User: The target is a DUF3253 domain-containing protein from Lecanoromycetidae, and the binder is a 78-residue minibinder.
Target sequence: MAREATIHREILITHLDRLLSARAYPKTICPSEVPRALTVTELKTLGVSDWRDLMPEVREMIWDLRQRGQVDILQKGSLVPDDVDLTDIKGPIRARKIPC
Starting binder, the first incumbent: QHYSEKEKIARRFRYTYYRLKRLRREQQQNPSPAIRKEIKKALARAKKLYNELKSFSNFTPEEKKIKKAQQELIKELQ

Here is the predicted structure of the unmutated complex.
């Protein structure tokens, strides 16, 4: 059901927004910081035993923010090119909030 | 990800809209040949995606709004 995915998104987006907002531009966060910030209670609410299981959803959330003009995504210190899709990216990414 | 073909193109198009807005702001604040080159590349991509969207008709209100806004932005920056 879409309800479970909505609950996952609400908990994860709260942590993602907090971490992005707290990291001073041009510094970046690692996507794994988001699920690693979950409390035991939040993990139980999400029904996961391992925060790593949330990494695909976190990566997708960050990509959606990039597509909406809210974050930069970087690999090896460089912005990912404008014409690259998430499915084309191999390896670790970094994210940062675009300043207002 | 389970996006239809229209949704994939529309999401890429939305990104080019926000990218162009950011580049326009940067050029206004600190004009440079490098930013002008980036605008030119982003315009080309936006025009291509706009043409690809012409074959679809099931746009959300947000998508329609961005299509209109991007058309205006492309005309401004050409």
């Amino acid at each position: 059901m879409a309800r479970e995915a909505t609950i996952h998104r609400e908990i994860l987006i709260t942590h993602l927004d907090r971490l992005l907002s707290a990291r001073a531009y041009p510094k970046t966060i690692c996507p794994s910081e988001v699920p690693r910030a979950l409390t035991v209670t939040e993990l139980k609410t999400l029904g996961v035993s391992d925060w790593r299981d949330l990494m695909p959803e976190v990566r997708e959330m960050i990509w959606d923010l990039r597509q909406r003009g809210q974050v930069d995504i970087l690999q090896k210190g460089s912005l990912v090119p404008d014409d690259v899709d998430l499915t084309d990216i191999k390896g670790p990414i970094r994210a940062r909030k675009i300043p207002c | 990800q389970h996006y239809s073909e229209k949704e994939k193109i529309a999401r890429r198009f939305r990104y080019t809209y926000y990218r162009l807005k950011r580049l326009r702001r940067e050029q206004q604040q600190n004009p440079s040949p490098a930013i002008r080159k980036e605008i030119k590349k982003a315009l080309a991509r936006a025009k291509k995606l706009y043409n690809e969207l012409k074959s679809f008709s099931n746009f959300t209100p947000e998508e329609k709004k961005i299509k209109k806004a991007q058309q205006e932005l492309i005309k401004e920056l050409q």
Nobody has measured binding here; the structures and the outcomes alike are computed. Would Tyr18→Val + Arg19→Leu make the binder better?

Advisor: Probably not; the candidate is predicted to be worse, so the incumbent stays. Both residues are on the binder's first helix. In the incumbent, Tyr18 lies against the target's Arg68 and Gly69, while Arg19 forms a salt bridge with the target's Asp82. The model can't place the edited pair with confidence, so its new contacts are unreadable. A likely reason is that valine is smaller than tyrosine and leucine has no charge to offer Asp82, though the two effects can't be separated.

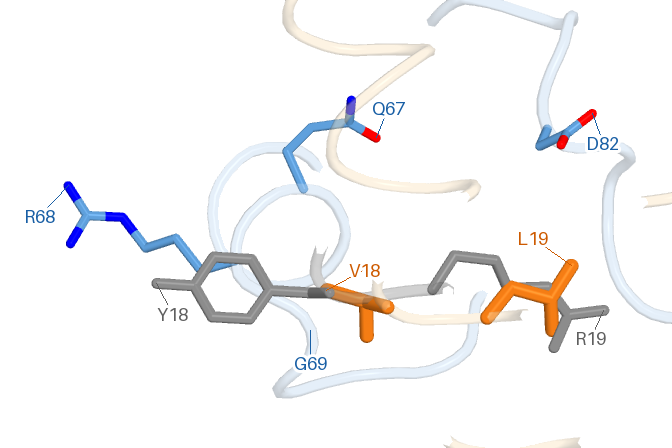
Tyr18→Val + Arg19→Leu on the binder, with the old side chains in gray, the new ones in orange and the target's Gln67, Arg68, Gly69 and Asp82 in blue. In every panel, a dashed line is a polar contact in that particular model; the text counts only contacts that most of the models share.

User: Would the binder bind better or worse after Arg11→Tyr + Tyr15→Phe?

Advisor: Worse, apparently; that is the prediction, and the incumbent is kept. Arg11 and Tyr15 are one turn apart on helix 1. Arg11 has a salt bridge with the target's Asp64. Tyr15 touches the target's Arg66, Gln67 and Asp82, and hydrogen-bonds to Asp82. The candidate's own contacts are too uncertain to read. Both edits remove polar groups facing acidic residues: tyrosine lacks arginine's charge, and phenylalanine lacks tyrosine's hydroxyl. That may be the cost, but the shares are unknown.

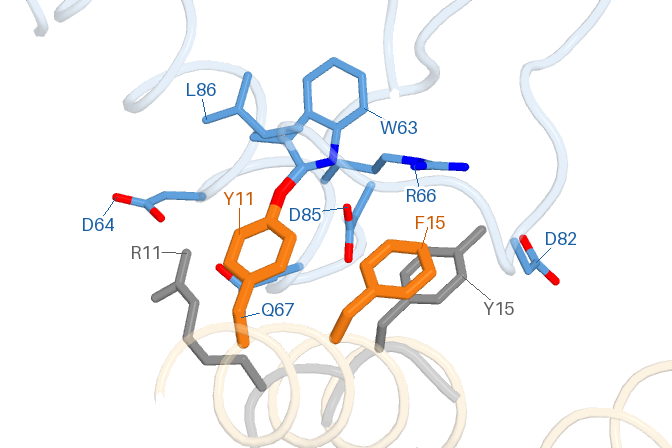
Arg11→Tyr + Tyr15→Phe, drawn with the target's Trp63, Asp64, Arg66, Gln67, Asp82, Asp85 and Leu86.

User: Is Arg22→Lys, on its own, favourable or unfavourable for binding?

Advisor: Unfavourable, by prediction; the candidate looks worse and is dropped. Arg22 is further along helix 1, where it makes a salt bridge with the target's Asp72 and rests against the target's Ile98. Lysine keeps the positive charge, yet the model finds no reliable placement for it. Since this is a single edit, the loss belongs to it. Charge alone seems not to be enough here, perhaps because arginine's larger head group can serve the acid and the hydrophobic neighbour together.

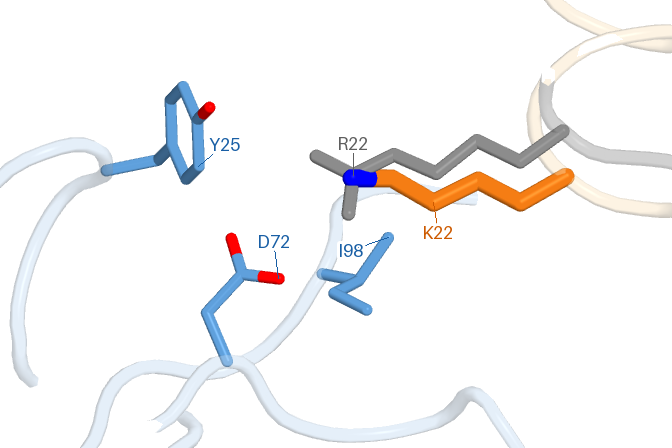
Arg22→Lys beside the target's Tyr25, Asp72 and Ile98.

User: Would Tyr18→Thr + Arg22→Ile make the binder better?

Advisor: Probably not; it looks worse in the predictions, and the incumbent remains. Tyr18 again gives up its contact with the target's Arg68 and Gly69, this time for a small threonine. Arg22 gives up its charge near the target's Asp72 for an isoleucine, which could at best suit Ile98. The new arrangement isn't predicted firmly enough to describe. Lost size at one position and lost charge at the other would both fit the result, and nothing here divides the blame.

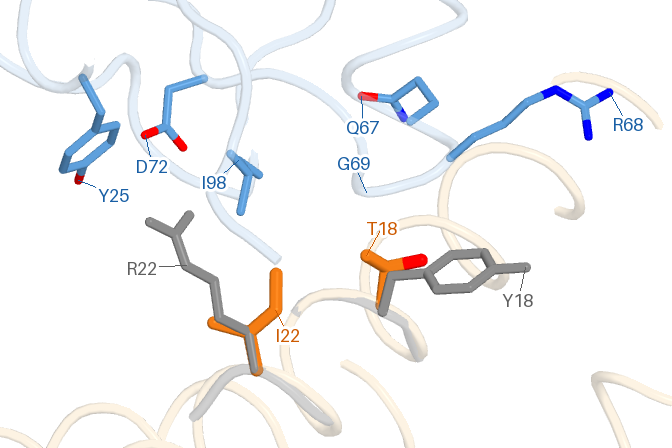
Tyr18→Thr + Arg22→Ile, laid onto the earlier design's pose, with the target's Tyr25, Gln67, Arg68, Gly69, Asp72 and Ile98.

User: Would the binder bind better or worse after Tyr15→Leu + Tyr18→Pro?

Advisor: Worse, it is predicted, so neither edit is carried forward. Tyr15 spans the target's Arg66, Gln67 and Asp82, and Tyr18 covers Arg68 and Gly69. Leucine can't replace the hydrogen bond to Asp82, and proline usually disturbs a helix when placed in its middle. Either could explain the drop. How the changed residues would meet the target is left unresolved.

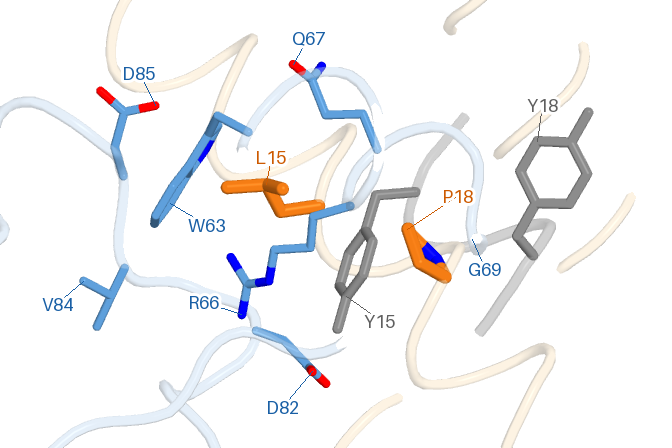
Tyr15→Leu + Tyr18→Pro, with the target's Trp63, Arg66, Gln67, Gly69, Asp82, Val84 and Asp85.

User: Is Gln1→His + Arg11→Gly favourable or unfavourable for binding?

Advisor: Favourable, by prediction. The candidate is better and becomes the incumbent, with both edits carried forward. Residue 1 is in the loop before helix 1. Gln1 rests on the target's Glu60, and His1 makes only a slight contact there. At position 11, the salt bridge to the target's Asp64 goes, and the backbone of Gly11 hydrogen-bonds to the target's Gln67 instead. Glycine's lack of a side chain may allow that closer approach. Even so, the contacts don't clearly explain a gain, nor show which edit brings it.

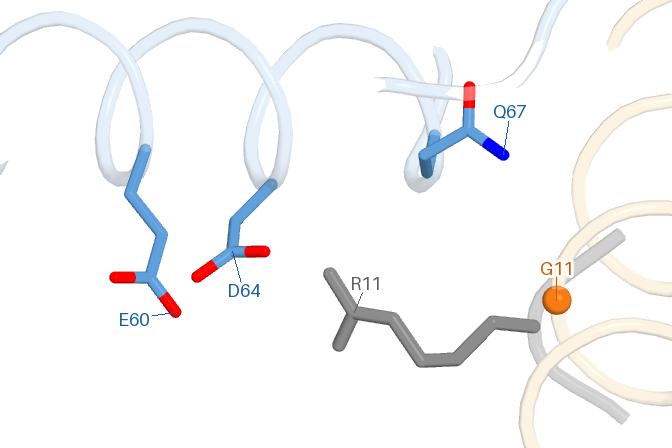
Arg11→Gly, with the target's Glu60, Asp64 and Gln67.

User: On that new incumbent, would Arg14→Met make the binder better?

Advisor: Probably, yes; it is predicted to be better, and Met14 joins the incumbent. Arg14, on helix 1, lies against the target's Arg68, so two positive charges sit close together. Met14 touches the target's Gln67 and Arg68 only lightly, but it is uncharged. Relief of that repulsion is the likely reason. His1 also settles more fully against the target's Glu60. As the only edit in the candidate, Arg14→Met can take the credit.

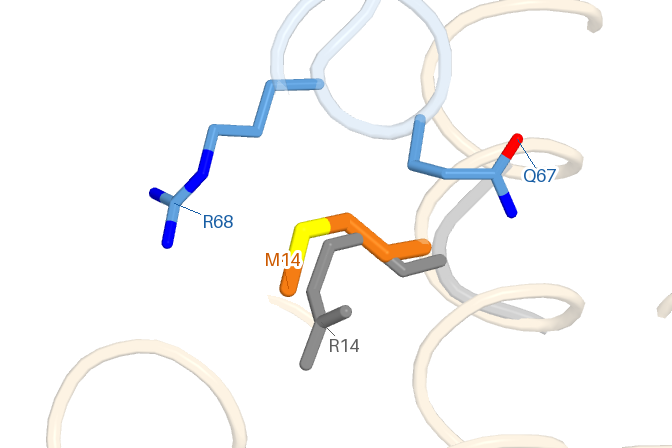
Arg14→Met, with the target's Gln67 and Arg68.

User: Would the binder bind better or worse after Tyr15→Lys + Glu62→Asp?

Advisor: Worse, apparently, and by a wide margin in the predictions; the incumbent stands. Tyr15 has its contacts with the target's Arg66, Gln67 and Asp82, while Glu62, on helix 3, has a salt bridge with the target's Arg68. Lysine could be drawn to Asp82, but it brings a positive charge near Arg66 and loses the aromatic ring. Aspartate keeps the negative charge on a shorter side chain. Any of this may matter; the candidate's contacts can't be trusted enough to tell.

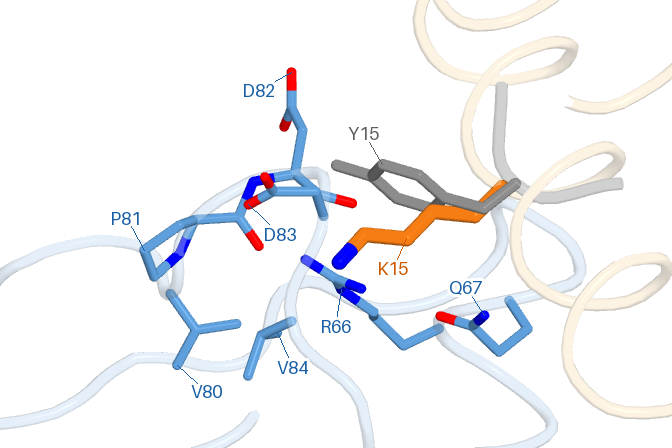
Tyr15→Lys, laid onto the earlier design's pose, with the target's Arg66, Gln67, Val80, Pro81, Asp82, Asp83 and Val84.

User: Is Tyr3→Arg + Arg19→Asn favourable or unfavourable for binding?

Advisor: Unfavourable; the candidate is predicted to be far worse and isn't kept. Tyr3, in the binder's opening loop, hydrogen-bonds to the target's Glu60. Arg19 holds its salt bridge with the target's Asp82. Asparagine is polar but uncharged, so it can't restore that bridge. Arginine at position 3 should be attracted to Glu60, yet any such attraction doesn't rescue the pair. The model settles on no dependable position for either new side chain.

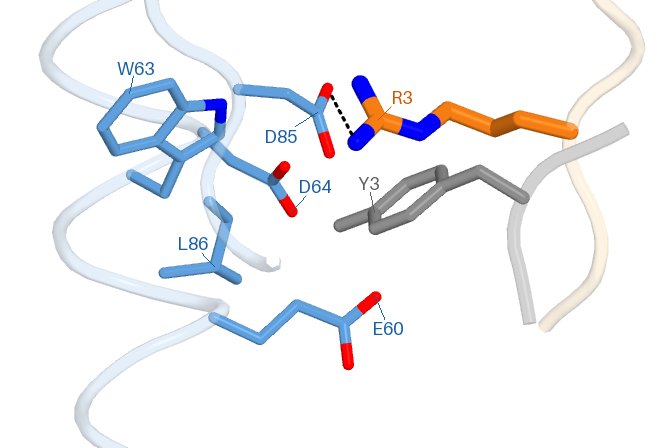
Tyr3→Arg, with the target's Glu60, Trp63, Asp64, Asp85 and Leu86.

User: Would His1→Lys + Tyr15→His make the binder better?

Advisor: Probably not; it looks about the same in the predictions, so the incumbent stays. Lys1 still rests on the target's Glu60. His15 touches the same target residues as Tyr15, namely Arg66, Gln67 and Asp82, keeps a hydrogen bond to Asp82, and adds one between its backbone and that of Gln67. Met14 also gains contact with the target's Gln67. Histidine is aromatic and polar like tyrosine, which probably explains how it fills the role.

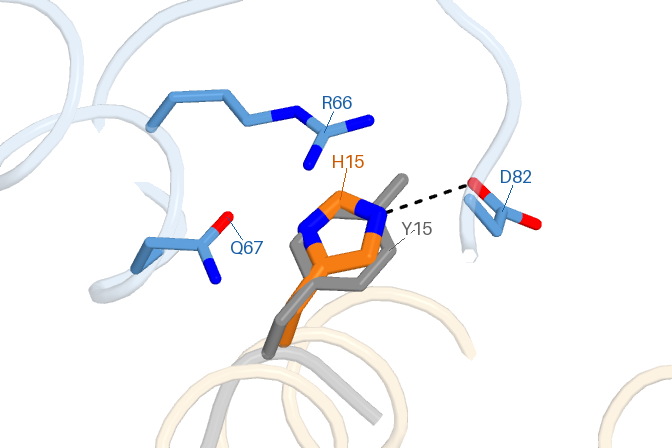
Tyr15→His, with the target's Arg66, Gln67 and Asp82.

User: Would the binder bind better or worse after His1→Lys + Tyr15→Ser?

Advisor: Worse, and predicted to be far worse; neither edit is adopted. The comparison with the previous candidate is useful, because Lys1 is common to both and only residue 15 differs. Histidine there holds level, while serine falls well behind. Serine keeps a hydroxyl but has no ring, so polarity without aromatic bulk appears insufficient against the target's Arg66, Gln67 and Asp82. Its actual contacts remain unclear.

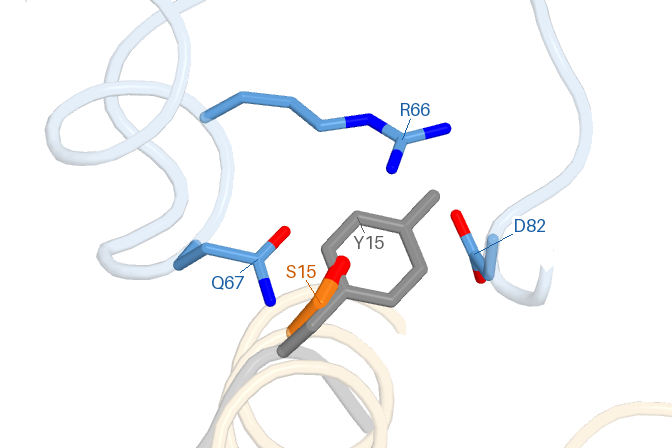
Tyr15→Ser, with the target's Arg66, Gln67 and Asp82.

User: Is His1→Gln + Tyr3→Lys favourable or unfavourable for binding?

Advisor: Unfavourable; it is predicted to be worse, and the incumbent is unchanged. Gln1, the starting residue, touches the target's Glu60 only weakly, whereas His1 rests on it. Lys3 holds no lasting contact with the target, so Tyr3's hydrogen bond to Glu60 is gone. Lysine's positive charge might be expected to suit Glu60, but it evidently doesn't make up for the tyrosine here. The two losses come together and can't be weighed separately.

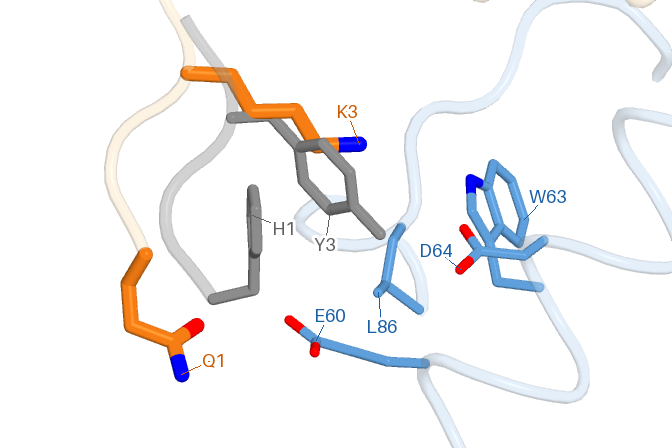
His1→Gln + Tyr3→Lys, with the target's Glu60, Trp63, Asp64 and Leu86.

User: Would Arg45→Gln + Glu62→Gly make the binder better?

Advisor: Probably not; it looks far worse by prediction and is set aside. Arg45, on helix 2, lies against the target's Asp82. Glu62, on helix 3, pairs with the target's Arg68. Both edits remove a charge that faces its opposite, which is a plausible reason for the large drop. With no trustworthy view of the edited contacts, the loss can't be assigned to either residue.

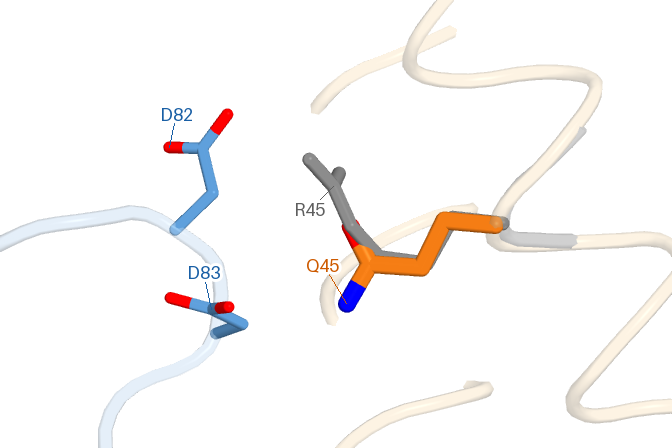
Arg45→Gln, laid onto the earlier design's pose, with the target's Asp82 and Asp83.

User: Would the binder bind better or worse after Arg19→Ile + Arg25→Glu?

Advisor: Worse, with a large predicted drop, so both arginines remain. Arg19 has the salt bridge with the target's Asp82, which an isoleucine can't form. Arg25, near the end of helix 1, only grazes the target's Pro99, so its reversal of charge has less visible contact to disturb. The loss of charge at position 19 is the more readable explanation, but the pair was not split and the new contacts are uncertain.

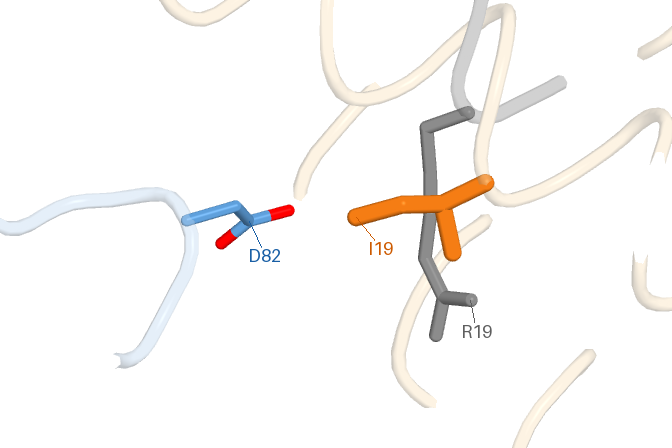
Arg19→Ile, with the target's Asp82.

User: Is Ala10→Val + Thr16→Ile favourable or unfavourable for binding?

Advisor: Favourable; the candidate is predicted to be better, and both edits enter the incumbent. Neither Ala10 nor Thr16, both on helix 1, has a lasting contact with the target. Val10 still has none, while Ile16 now lies against the target's Asp82. Elsewhere, Tyr15's hydrogen bond and Arg19's salt bridge to Asp82 disappear, as does Glu62's salt bridge to the target's Arg68. The contacts therefore don't explain the gain, and the credit stays shared.

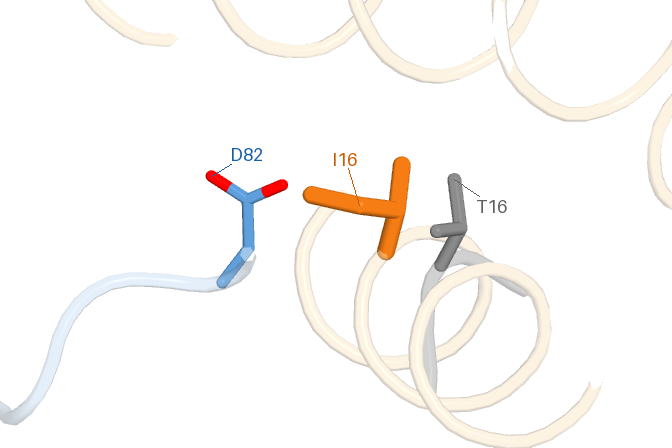
Thr16→Ile, with the target's Asp82.

User: Would Ala42→Leu + Lys65→Gln make the binder better?

Advisor: Probably, yes; the prediction is better, and both edits are carried forward. Ala42 is on helix 2 and doesn't reach the target, but the larger Leu42 touches the target's Asp82. Lys65, on helix 3, has no steady contact either before or after becoming glutamine. The added reach of leucine is the only visible change at the edited sites, so it may contribute, though a part for Gln65 can't be excluded.

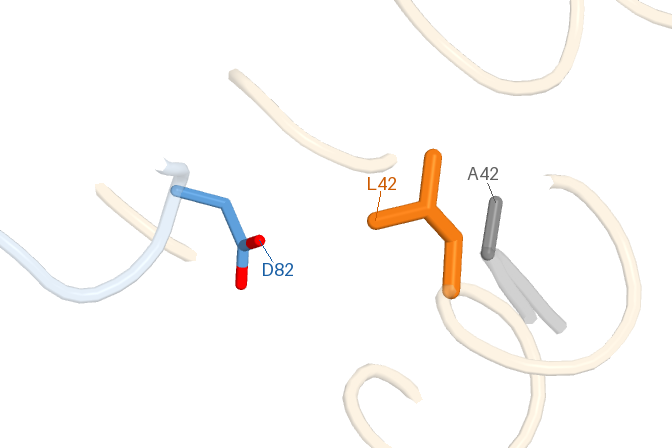
Ala42→Leu, with the target's Asp82.

User: Would the binder bind better or worse after Tyr3→Lys + Gly11→Gln?

Advisor: Worse, and far worse by prediction; the incumbent keeps Tyr3 and Gly11. This is surprising from the contacts alone. Tyr3 now hydrogen-bonds to the target's Asp64, and Lys3 replaces that with a salt bridge. Gln11 retains the backbone hydrogen bond to the target's Gln67 and adds side-chain contact. The one listed loss is Lys8's contact with the target's Asp85, which hardly accounts for so large a drop.

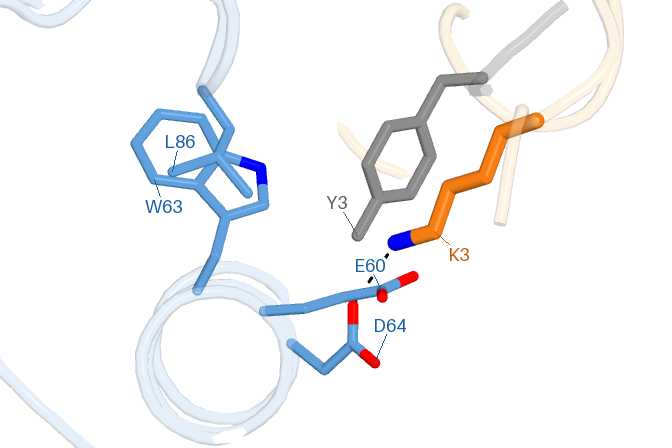
Tyr3→Lys, with the target's Glu60, Trp63, Asp64 and Leu86.

User: Is His1→Asn + Tyr15→His favourable or unfavourable for binding?

Advisor: Unfavourable; the candidate is predicted to be far worse, and the incumbent holds. Asn1 loses the hydrogen bond that the backbone of His1 makes to the target's Glu60. His15 keeps contact with the target's Arg66, Gln67 and Asp82 and gains hydrogen bonds to the latter two. Arg19 recovers its salt bridge with Asp82, but Arg45 loses its own, and Lys8 leaves the target's Asp85. This mixed exchange doesn't clearly explain the size of the drop.

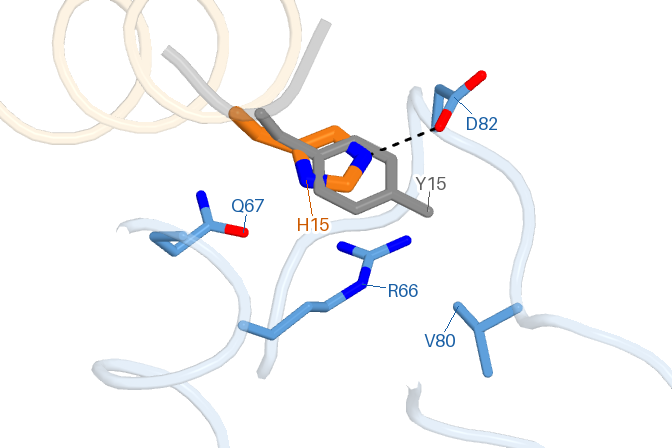
Tyr15→His, with the target's Arg66, Gln67, Val80 and Asp82.

User: Which design is the overall best, then?

Advisor: It is the incumbent that carries Gln1→His, Ala10→Val, Arg11→Gly, Arg14→Met, Thr16→Ile, Ala42→Leu and Lys65→Gln. It is predicted to be far better than the starting design, with a confidently modelled interface.
Final binder sequence: HHYSEKEKIVGRFMYIYYRLKRLRREQQQNPSPAIRKEIKKLLARAKKLYNELKSFSNFTPEEKQIKKAQQELIKELQ

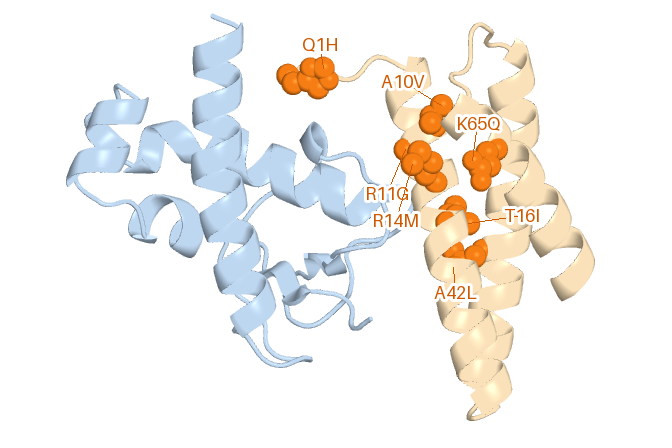
The whole final complex, with the target in pale blue, the binder in pale orange and the side chains that differ from the start as orange spheres.

User: What does this target want from a binder?

Advisor: The predictions favor a first helix that carries most of the interface, set against a target surface rich in acids. Position 22 has the firmest lesson: keep arginine, which reaches the target's Asp72, Tyr25 and Ile98, since even lysine alone is predicted to be worse. Position 14 is nearly as clear: avoid a positive charge beside the target's Arg68 and use a neutral side chain such as methionine.

Position 15 favors an aromatic residue with a polar group, facing Arg66, Gln67 and Asp82. Tyrosine is the safest choice; histidine holds level in one pairing and falls far behind in another, while serine does worse than histidine in a matched comparison. Tyrosine is also the better bet at 18, against Arg68 and Gly69, and at 3, near Glu60 and Asp64, where adding positive charge never helps. Those replacements were always paired with other edits, so the doubt remains.

Near Asp82, Asp83 and Asp85, the final model uses Arg12, Arg45 and Lys8, with Ile16 and Leu42 adding contact at Asp82. Replacing Arg19 or Arg45 with an uncharged residue accompanies losses, though never in isolation, and Arg19's salt bridge is absent from the final model. Glycine at 11 and histidine at 1 belong to the best design, but their separate worth is unknown. The broad caution is to avoid trading away well-placed arginines and tyrosines, and not to assume that an extra contact or salt bridge means stronger predicted binding.